# Nanobody mutations at a leucine-rich surface of a QdtA cupin protein

The surface covered by the binder combined a helical stretch, strand residues and the N-terminus of the target, a sugar 3,4-ketoisomerase QdtA cupin domain-containing protein from Hymenobacter. Leucines made up much of this surface, and acidic side chains lay among those of the helix. The binder was a nanobody (VHH). All structures and binding outcomes described here were computed, and none was measured.

Target sequence, possibly a single domain of the protein: MSMFINHESVQGKFEVIDSFAIPRRKEFYLIGLITEGLIQEGWHAHIPLNGSLTLAVKIERVEYVLKAQQEYPVLVIAAQDEELDLLLSLSVGSEQVIISTEGAE

Starting nanobody sequence: QVQLVETGGGLVQPGGSLKLSCAASGSISRFNVLGWYRQAPGKQRELVATMVPGWGTASEDSVKGRFTISRDNAKNTVYLQMNSLKPEDTAVYYCNAETYRYGRTEYWGQGTQVTVSS

Folding the sequences together gives this model.
């Protein structure tokens, strides 16, 4: 139930370049670059919400896309309804996202 | 422009209960984050409890099990049920609402005083 990061579980950092959704698939996508460490399916990405809280989202899978002749990892996250609305409203981009083995408590 | 007005504060004995209400001048269903903060004299304002529709709620460790945030969308009201009150809960309590639609916008109430004293 916590929206705080357990720093001991941190495995990497992901710089988000762009984000979008496919609502019919109930999926939200983060396109970016691994700037530190690792990312892995089943781990969690921590998206900044405000100065006190982050949103922990599970990485359902990692895909790769070709953009401007460069291959980018894409974190795929299951989301719908109010969850998806908030993620889209945040307009995630040009941000560092912490990757950890643990989600919110 | 949305206005938030807190009510329900007051003087209460240790161990007592209070229920704070935050009435909004418009629909609260449009907000992505609802919350209660408090500020004791000489301290910084701190998050007490928050509700992120679709995600859940969170509360500060010192109030877990004692305070519960809730809402009634039909009445455009957010609540904070405070049980087992302690002197250290004495503070001005503020309602907060945030939306990220059309950029981040936040609204604060004027606050309501809660005093826990024997």
């Amino acid at each position: 139930m916590s929206m705080f990061i357990n720093h001991e579980s941190v495995q990497g950092k992901f710089e988000v370049i762009d984000s979008f959704a496919i609502p019919r698939r109930k999926e939200f996508y983060l396109i970016g670059l691994i700037t530190e460490g690792l990312i892995q399916e089943g781990w969690h990405a921590h998206i900044p919400l405000n100065g006190s809280l982050t949103l922990a989202v599970k990485i359902e899978r990692v895909e790769y896309v070709l953009k401007a002749q460069q291959e980018y990892p894409v974190l795929v996250i299951a989301a719908q309804d109010e969850e998806l609305d908030l993620l889209l409203s945040l307009s995630v981009g040009s941000e560092q996202v912490i990757i950890s083995t643990e989600g919110a408590e | 422009q949305v206005q938030l007005v807190e009510t329900g504060g007051g003087l209460v004995q240790p161990g007592g209960s209070l229920k704070l209400s935050c009435a909004a001048s418009g629909s609260i269903s449009r907000f992505n984050v609802l919350g209660w903060y408090r500020q004791a004299p000489g301290k910084q304002r701190e998050l007490v409890a928050t509700m992120v529709p679709g995600w859940g709620t969170a509360s500060e460790d010192s109030v877990k099990g004692r305070f519960t945030i809730s809402r009634d969308n039909a009445k455009n009201t957010v609540y904070l049920q405070m049980n087992s009150l302690k002197p250290e809960d004495t503070a001005v309590y503020y309602c907060n609402a945030e939306t990220y639609r059309y950029g981040r916008t936040e609204y604060w109430g004027q606050g309501t005083q809660v005093t826990v004293s024997s």

Residues were numbered sequentially along each chain, without an antibody numbering scheme. Each mutant was made from the current lead, the best design up to that point, and compared with it.

## The polar contacts at target N50, E82 and D85

The mutation E98→G removed a CDR3 glutamate that hydrogen-bonded to N50 on a target strand. Its predicted consequence was weaker binding, and the starting design remained the lead. The mutant could not be placed on the target with confidence. Glycine has no side chain to reach the asparagine and also makes the backbone more flexible, so either effect may have contributed.

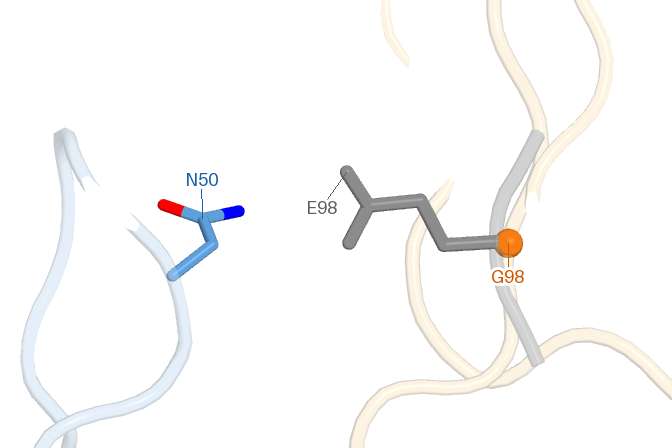
E98→G is overlaid on the earlier design's pose near target N50, with the old side chain in gray, the new one in orange and target residues in blue. Throughout, dashed lines are the polar contacts of just the one model drawn; only those that persist from model to model count as bonds in the text.

P53→S replaced a CDR2 proline that only grazed target E82. After this mutation, the nanobody was predicted to bind more tightly, and the mutant became the current lead. S53 rested against E82, while binder V52 gained contact with target L49 and binder W55 formed a hydrogen bond to the backbone of target A56. Proline restricts backbone geometry, and these neighboring gains suggested that its removal let the loop settle more closely onto the target.

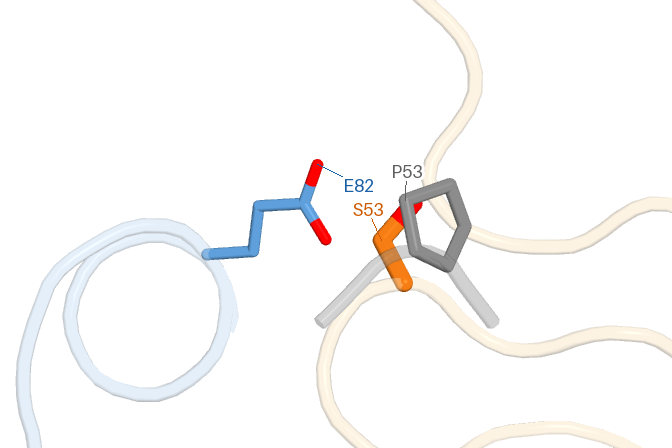
P53→S is shown beside target E82.

In CDR1, N32→H exchanged an asparagine that lay against L86 of the target helix. The mutation was predicted to enhance affinity and was carried forward with S53. H32 kept the L86 contact and added a hydrogen bond to target D85, although binder S53 no longer packed against target E82. Histidine plausibly suited this boundary because its ring can lie on a leucine while a ring nitrogen donates a hydrogen bond to a carboxylate.

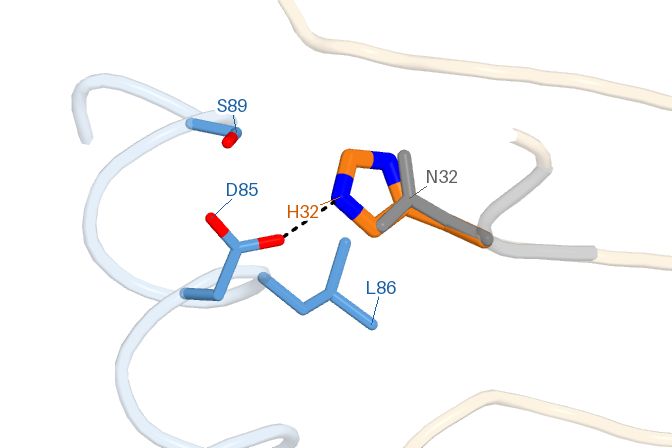
N32→H is shown with target D85, L86 and S89.

G54→D added a side chain to a CDR2 glycine whose backbone hydrogen-bonded to target E82. The predicted result was a large loss of binding, and the lead was unchanged. No reliable bound arrangement emerged. The aspartate would have brought negative charge close to target E82 and E83, and it may also have distorted a loop that relied on the backbone freedom of glycine.

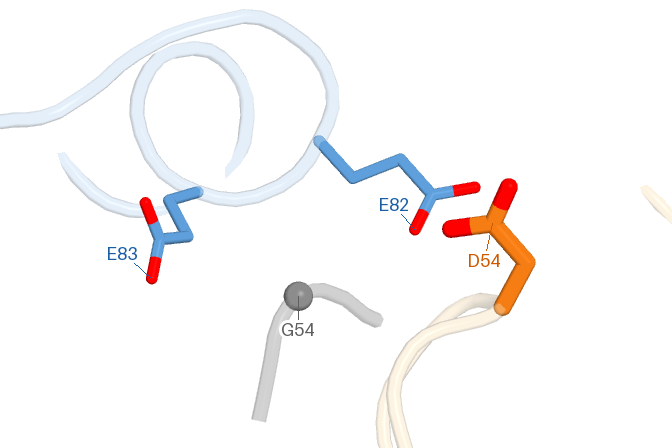
G54→D is overlaid on the earlier design's pose beside target E82 and E83.

## The leucine patch and its borders

Y100→V altered a CDR3 tyrosine that lay across target L49, L86, S89 and L90 and hydrogen-bonded to the backbone of L49. With valine in its place, the nanobody was expected to bind far more loosely, and the mutation was dropped. The model of the complex was too uncertain to assign contacts. Valine is hydrophobic but short, and it probably could not span the strand and helix leucines as the ring had.

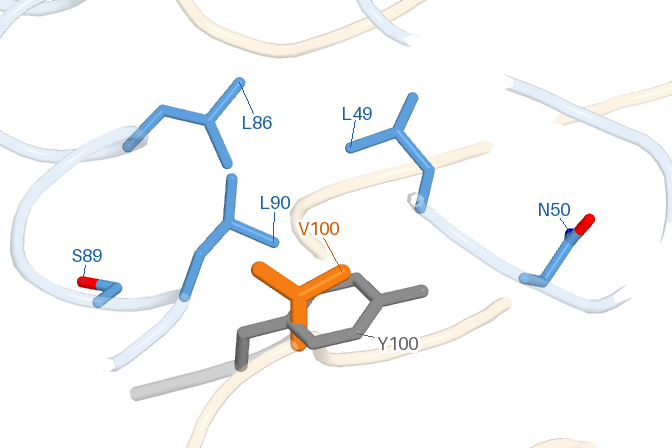
Y100→V is shown with target L49, N50, L86, S89 and L90.

W55→I and Y100→H were introduced together. The CDR2 tryptophan had contacted target M3, L55, V57, E83, L86 and L87 and hydrogen-bonded to the A56 backbone, while the tyrosine had covered the patch around target L49 and L90. The pair was predicted to reduce affinity sharply and was not kept. The mutant had no dependable placement. Isoleucine offers less surface than tryptophan, and histidine is smaller and more polar than tyrosine, so both sites may have suffered, but their contributions could not be separated.

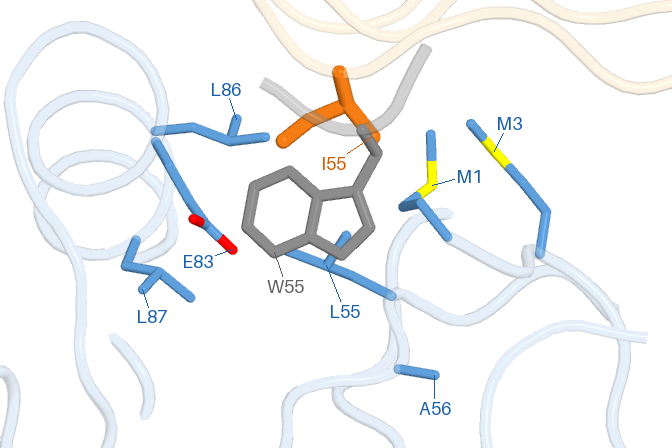
W55→I is shown with target M1, M3, L55, A56, E83, L86 and L87.

H32→F replaced the CDR1 histidine that bonded to target D85 and leaned on L86. Predicted binding worsened greatly, so H32 stayed. The prediction did not settle on a credible complex. Phenylalanine is bulkier and cannot hydrogen-bond to the aspartate. Since both asparagine and histidine had been accommodated, this position appeared to need a polar group next to the acidic residue.

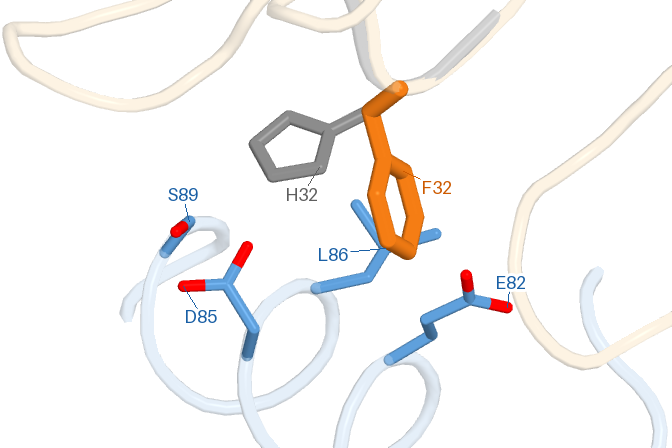
H32→F is overlaid on the earlier design's pose near target E82, D85, L86 and S89.

Another mutant combined G54→F, at the glycine bonded through its backbone to target E82, with Y100→F, at the tyrosine on the leucine patch. After these mutations, the nanobody was expected to bind much more weakly, and neither was adopted from this mutant. F54 lay against E82 without the backbone hydrogen bond. F100 still covered target L49, L86, S89 and L90 but made no bond to the L49 backbone. Binder W55 also lost its bond to target A56, and binder A58 lost contact with target M3. These losses were consistent with a displaced CDR2, although this mutant alone could not show which mutation was responsible.

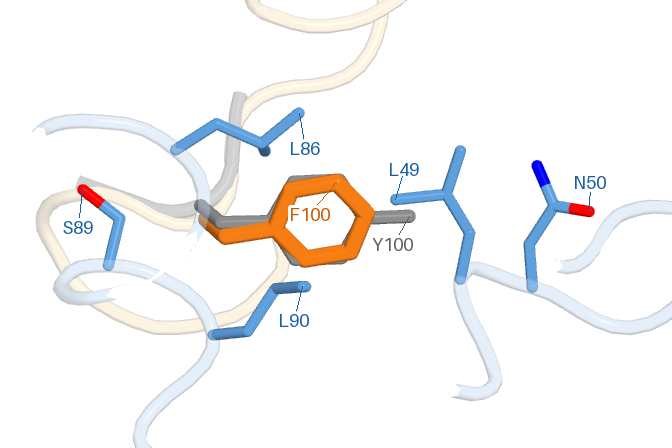
Y100→F is shown with target L49, N50, L86, S89 and L90.

Y100→T put a small hydroxyl-bearing residue in place of the tyrosine that bridged target L49 and the helix. The mutation was predicted to be strongly affinity-reducing, and the lead stood. Its contacts could not be modelled reliably. Threonine has roughly the shape of valine and presumably left the same leucines uncovered, a deficit for which a hydroxyl so near the backbone was unlikely to compensate.

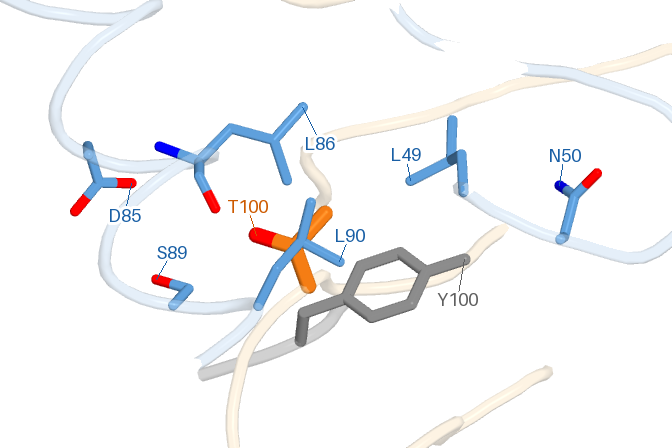
Y100→T is overlaid on the earlier design's pose with target L49, N50, D85, L86, S89 and L90.

S53→I and Y100→E changed, respectively, a CDR2 serine in marginal contact with target E82 and L86 and the tyrosine spanning target L49, L86, S89 and L90. Their joint consequence was a steep fall in predicted binding, and both were discarded. The position of the nanobody was left unresolved. A carboxylate is a poor partner for leucines, and a branched side chain might have crowded CDR2, but neither effect was isolated here.

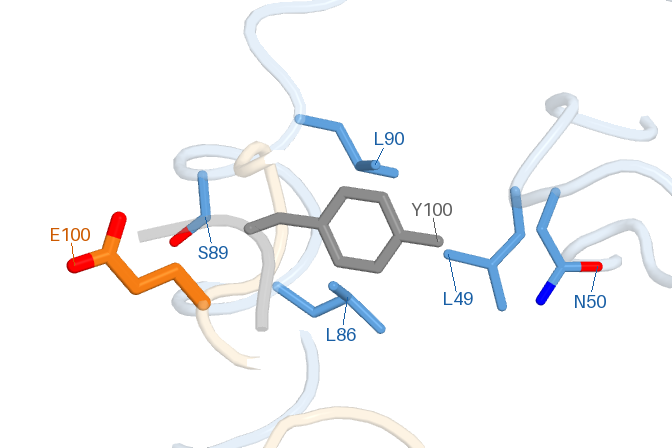
Y100→E is shown with target L49, N50, L86, S89 and L90.

Y100→A trimmed the tyrosine on the target's leucine patch to a methyl group. Afterward, the nanobody was predicted to bind far less tightly, and the lead again kept its tyrosine. No trustworthy complex was obtained. Because alanine adds neither charge nor bulk, the result suggested that losing the tyrosine's contacts was enough to undermine the interface.

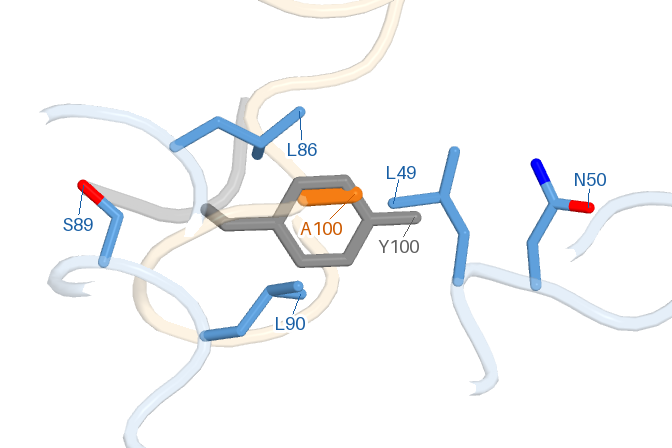
Y100→A is overlaid on the earlier design's pose with target L49, N50, L86, S89 and L90.

## CDR2 and the target's N-terminus

W55→N replaced the tryptophan that touched target M3, L55, V57, E83, L86 and L87 and bonded to the A56 backbone. It was predicted to lower affinity and was not retained. N55 hydrogen-bonded to target E83 and the M1 backbone and packed against M1 and L55, but it no longer reached V57 or the helix leucines. Binder L47 and E60 gained contact with target M3, while binder V52 lost it. The new polar bonds apparently did not repay the loss of the nonpolar surface that the indole had buried.

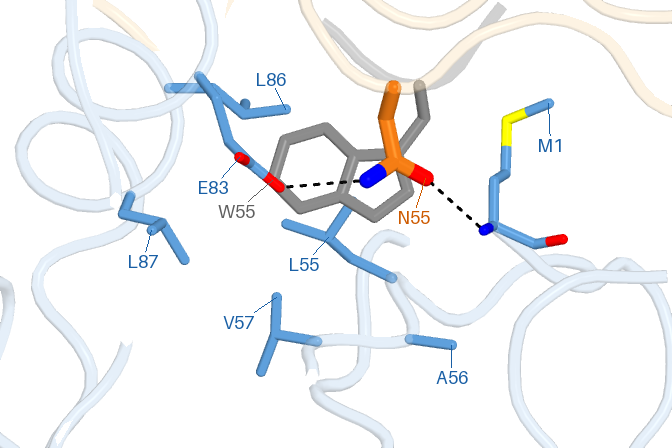
W55→N is shown with target M1, L55, A56, V57, E83, L86 and L87.

T57→S and S59→P together altered CDR2 residues that merely brushed target M3 and F4, respectively. Modelled binding worsened greatly, and the lead was unchanged. The mutant could not be positioned with any certainty. Such light contacts did not explain the result. Proline might have disturbed the nanobody's own backbone, but it was not tested separately.

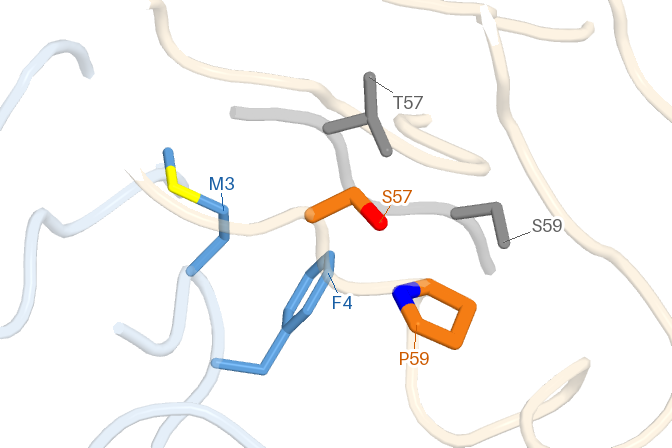
T57→S and S59→P are shown near target M3 and F4.

## The CDR loops around target L49

Y100→E was then made alone, removing the ring that covered target L49, L86, S89 and L90. After this single mutation, the nanobody was expected to bind far more loosely, so it was set aside. A confident placement was again lacking. The glutamate was therefore sufficient for a large predicted loss without S53→I, probably because it removed the ring and set a charge against nonpolar side chains.

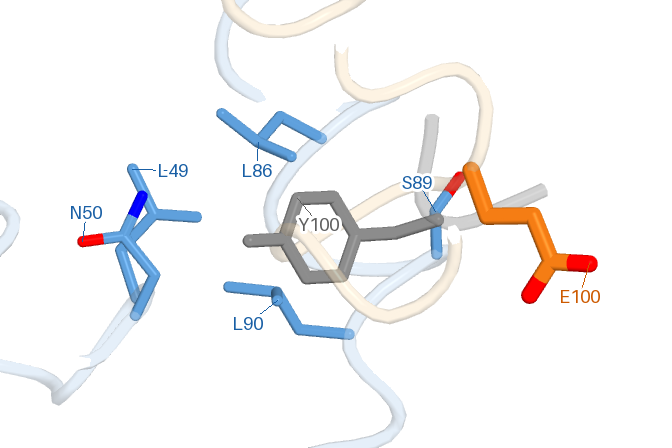
Y100→E is overlaid on the earlier design's pose with target L49, N50, L86, S89 and L90.

Y100→F was paired with R104→H, both in CDR3. The tyrosine had covered the leucine patch and bonded to the backbone of target L49, whereas the arginine had only skimmed target N50. The pair was predicted to enhance affinity, and this mutant became the current lead.

F100 preserved the packing on target L49, L86, S89 and L90 without the hydrogen bond, and H104 remained at the fringe of N50. Binder Y37 gained a hydrogen bond to target S52, binder L47 reached target M3, and binder V52 shifted from target M3 to M1. Binder W55 lost its contact with target V57 and its bond to A56. Neither mutation could be credited alone, but the tyrosine hydroxyl appeared dispensable when the ring remained. This also made G54→F the likelier cause of the loss in the earlier mutant containing F100.

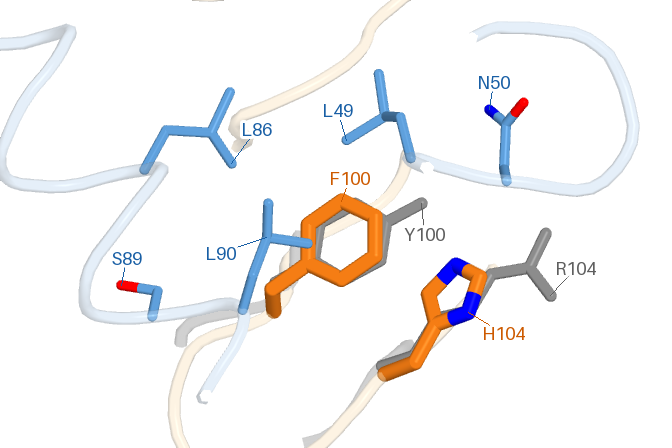
The Y100→F, R104→H mutant is shown with target L49, N50, L86, S89 and L90.

G56→E and F100→M changed a CDR2 glycine that scarcely touched target M1 and the phenylalanine lying on target L49, L86, S89 and L90. The predicted consequence was much weaker binding, and neither was carried forward. The bound arrangement was too uncertain to interpret. Flexible methionine may have covered the patch less well than a flat ring, and glutamate may have strained CDR2, but the effects could not be told apart.

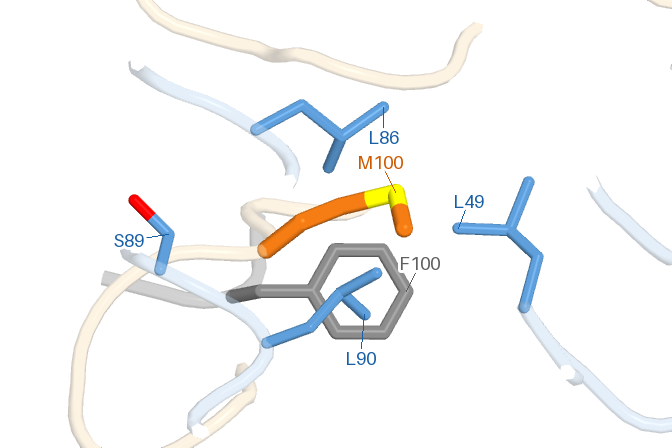
F100→M is overlaid on the earlier design's pose with target L49, L86, S89 and L90.

## The interface as a whole

The best design carried N32→H, P53→S, Y100→F and R104→H. It was predicted to bind far better than the starting nanobody, and its interface was modelled with confidence.

Final nanobody sequence: QVQLVETGGGLVQPGGSLKLSCAASGSISRFHVLGWYRQAPGKQRELVATMVSGWGTASEDSVKGRFTISRDNAKNTVYLQMNSLKPEDTAVYYCNAETFRYGHTEYWGQGTQVTVSS

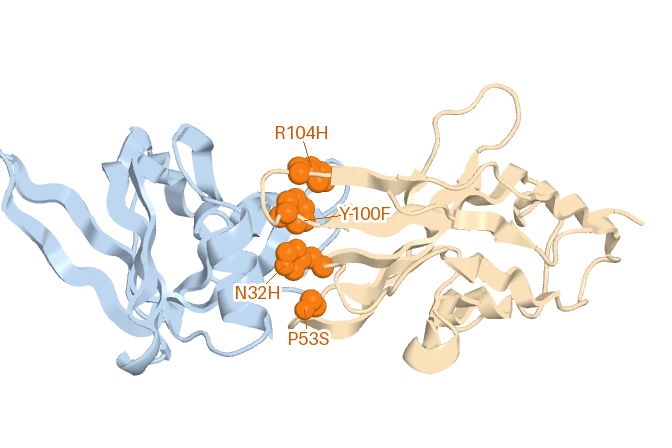
The whole final complex is shown with the target in pale blue, the binder in pale orange and the side chains that differ from the start as orange spheres.

The predictions favored large aromatic side chains over the target's leucines. Binder position 100 needed a phenylalanine or tyrosine ring across target L49, L86, S89 and L90, and tryptophan was preferred at binder position 55, against target M1, L55, E83, L86 and L87. Binder L47, T50, V52 and A58 extended this packing over target L53, L49 and the N-terminal methionines.

Around that core, the predictions favored polar partners: binder H32 for target D85, binder E98 for target N50, and binder G54 with its backbone bond to target E82, preceded by serine in preference to proline. The salt bridge from binder R101 to target D85 and the hydrogen bond from binder Y37 to target S52 were also present, though neither binder residue was mutated. The binder changes to avoid, according to the predictions, were small or charged residues at position 100, a small polar residue at 55, phenylalanine at 32, glycine at 98, and an acidic or probably a bulky side chain at 54.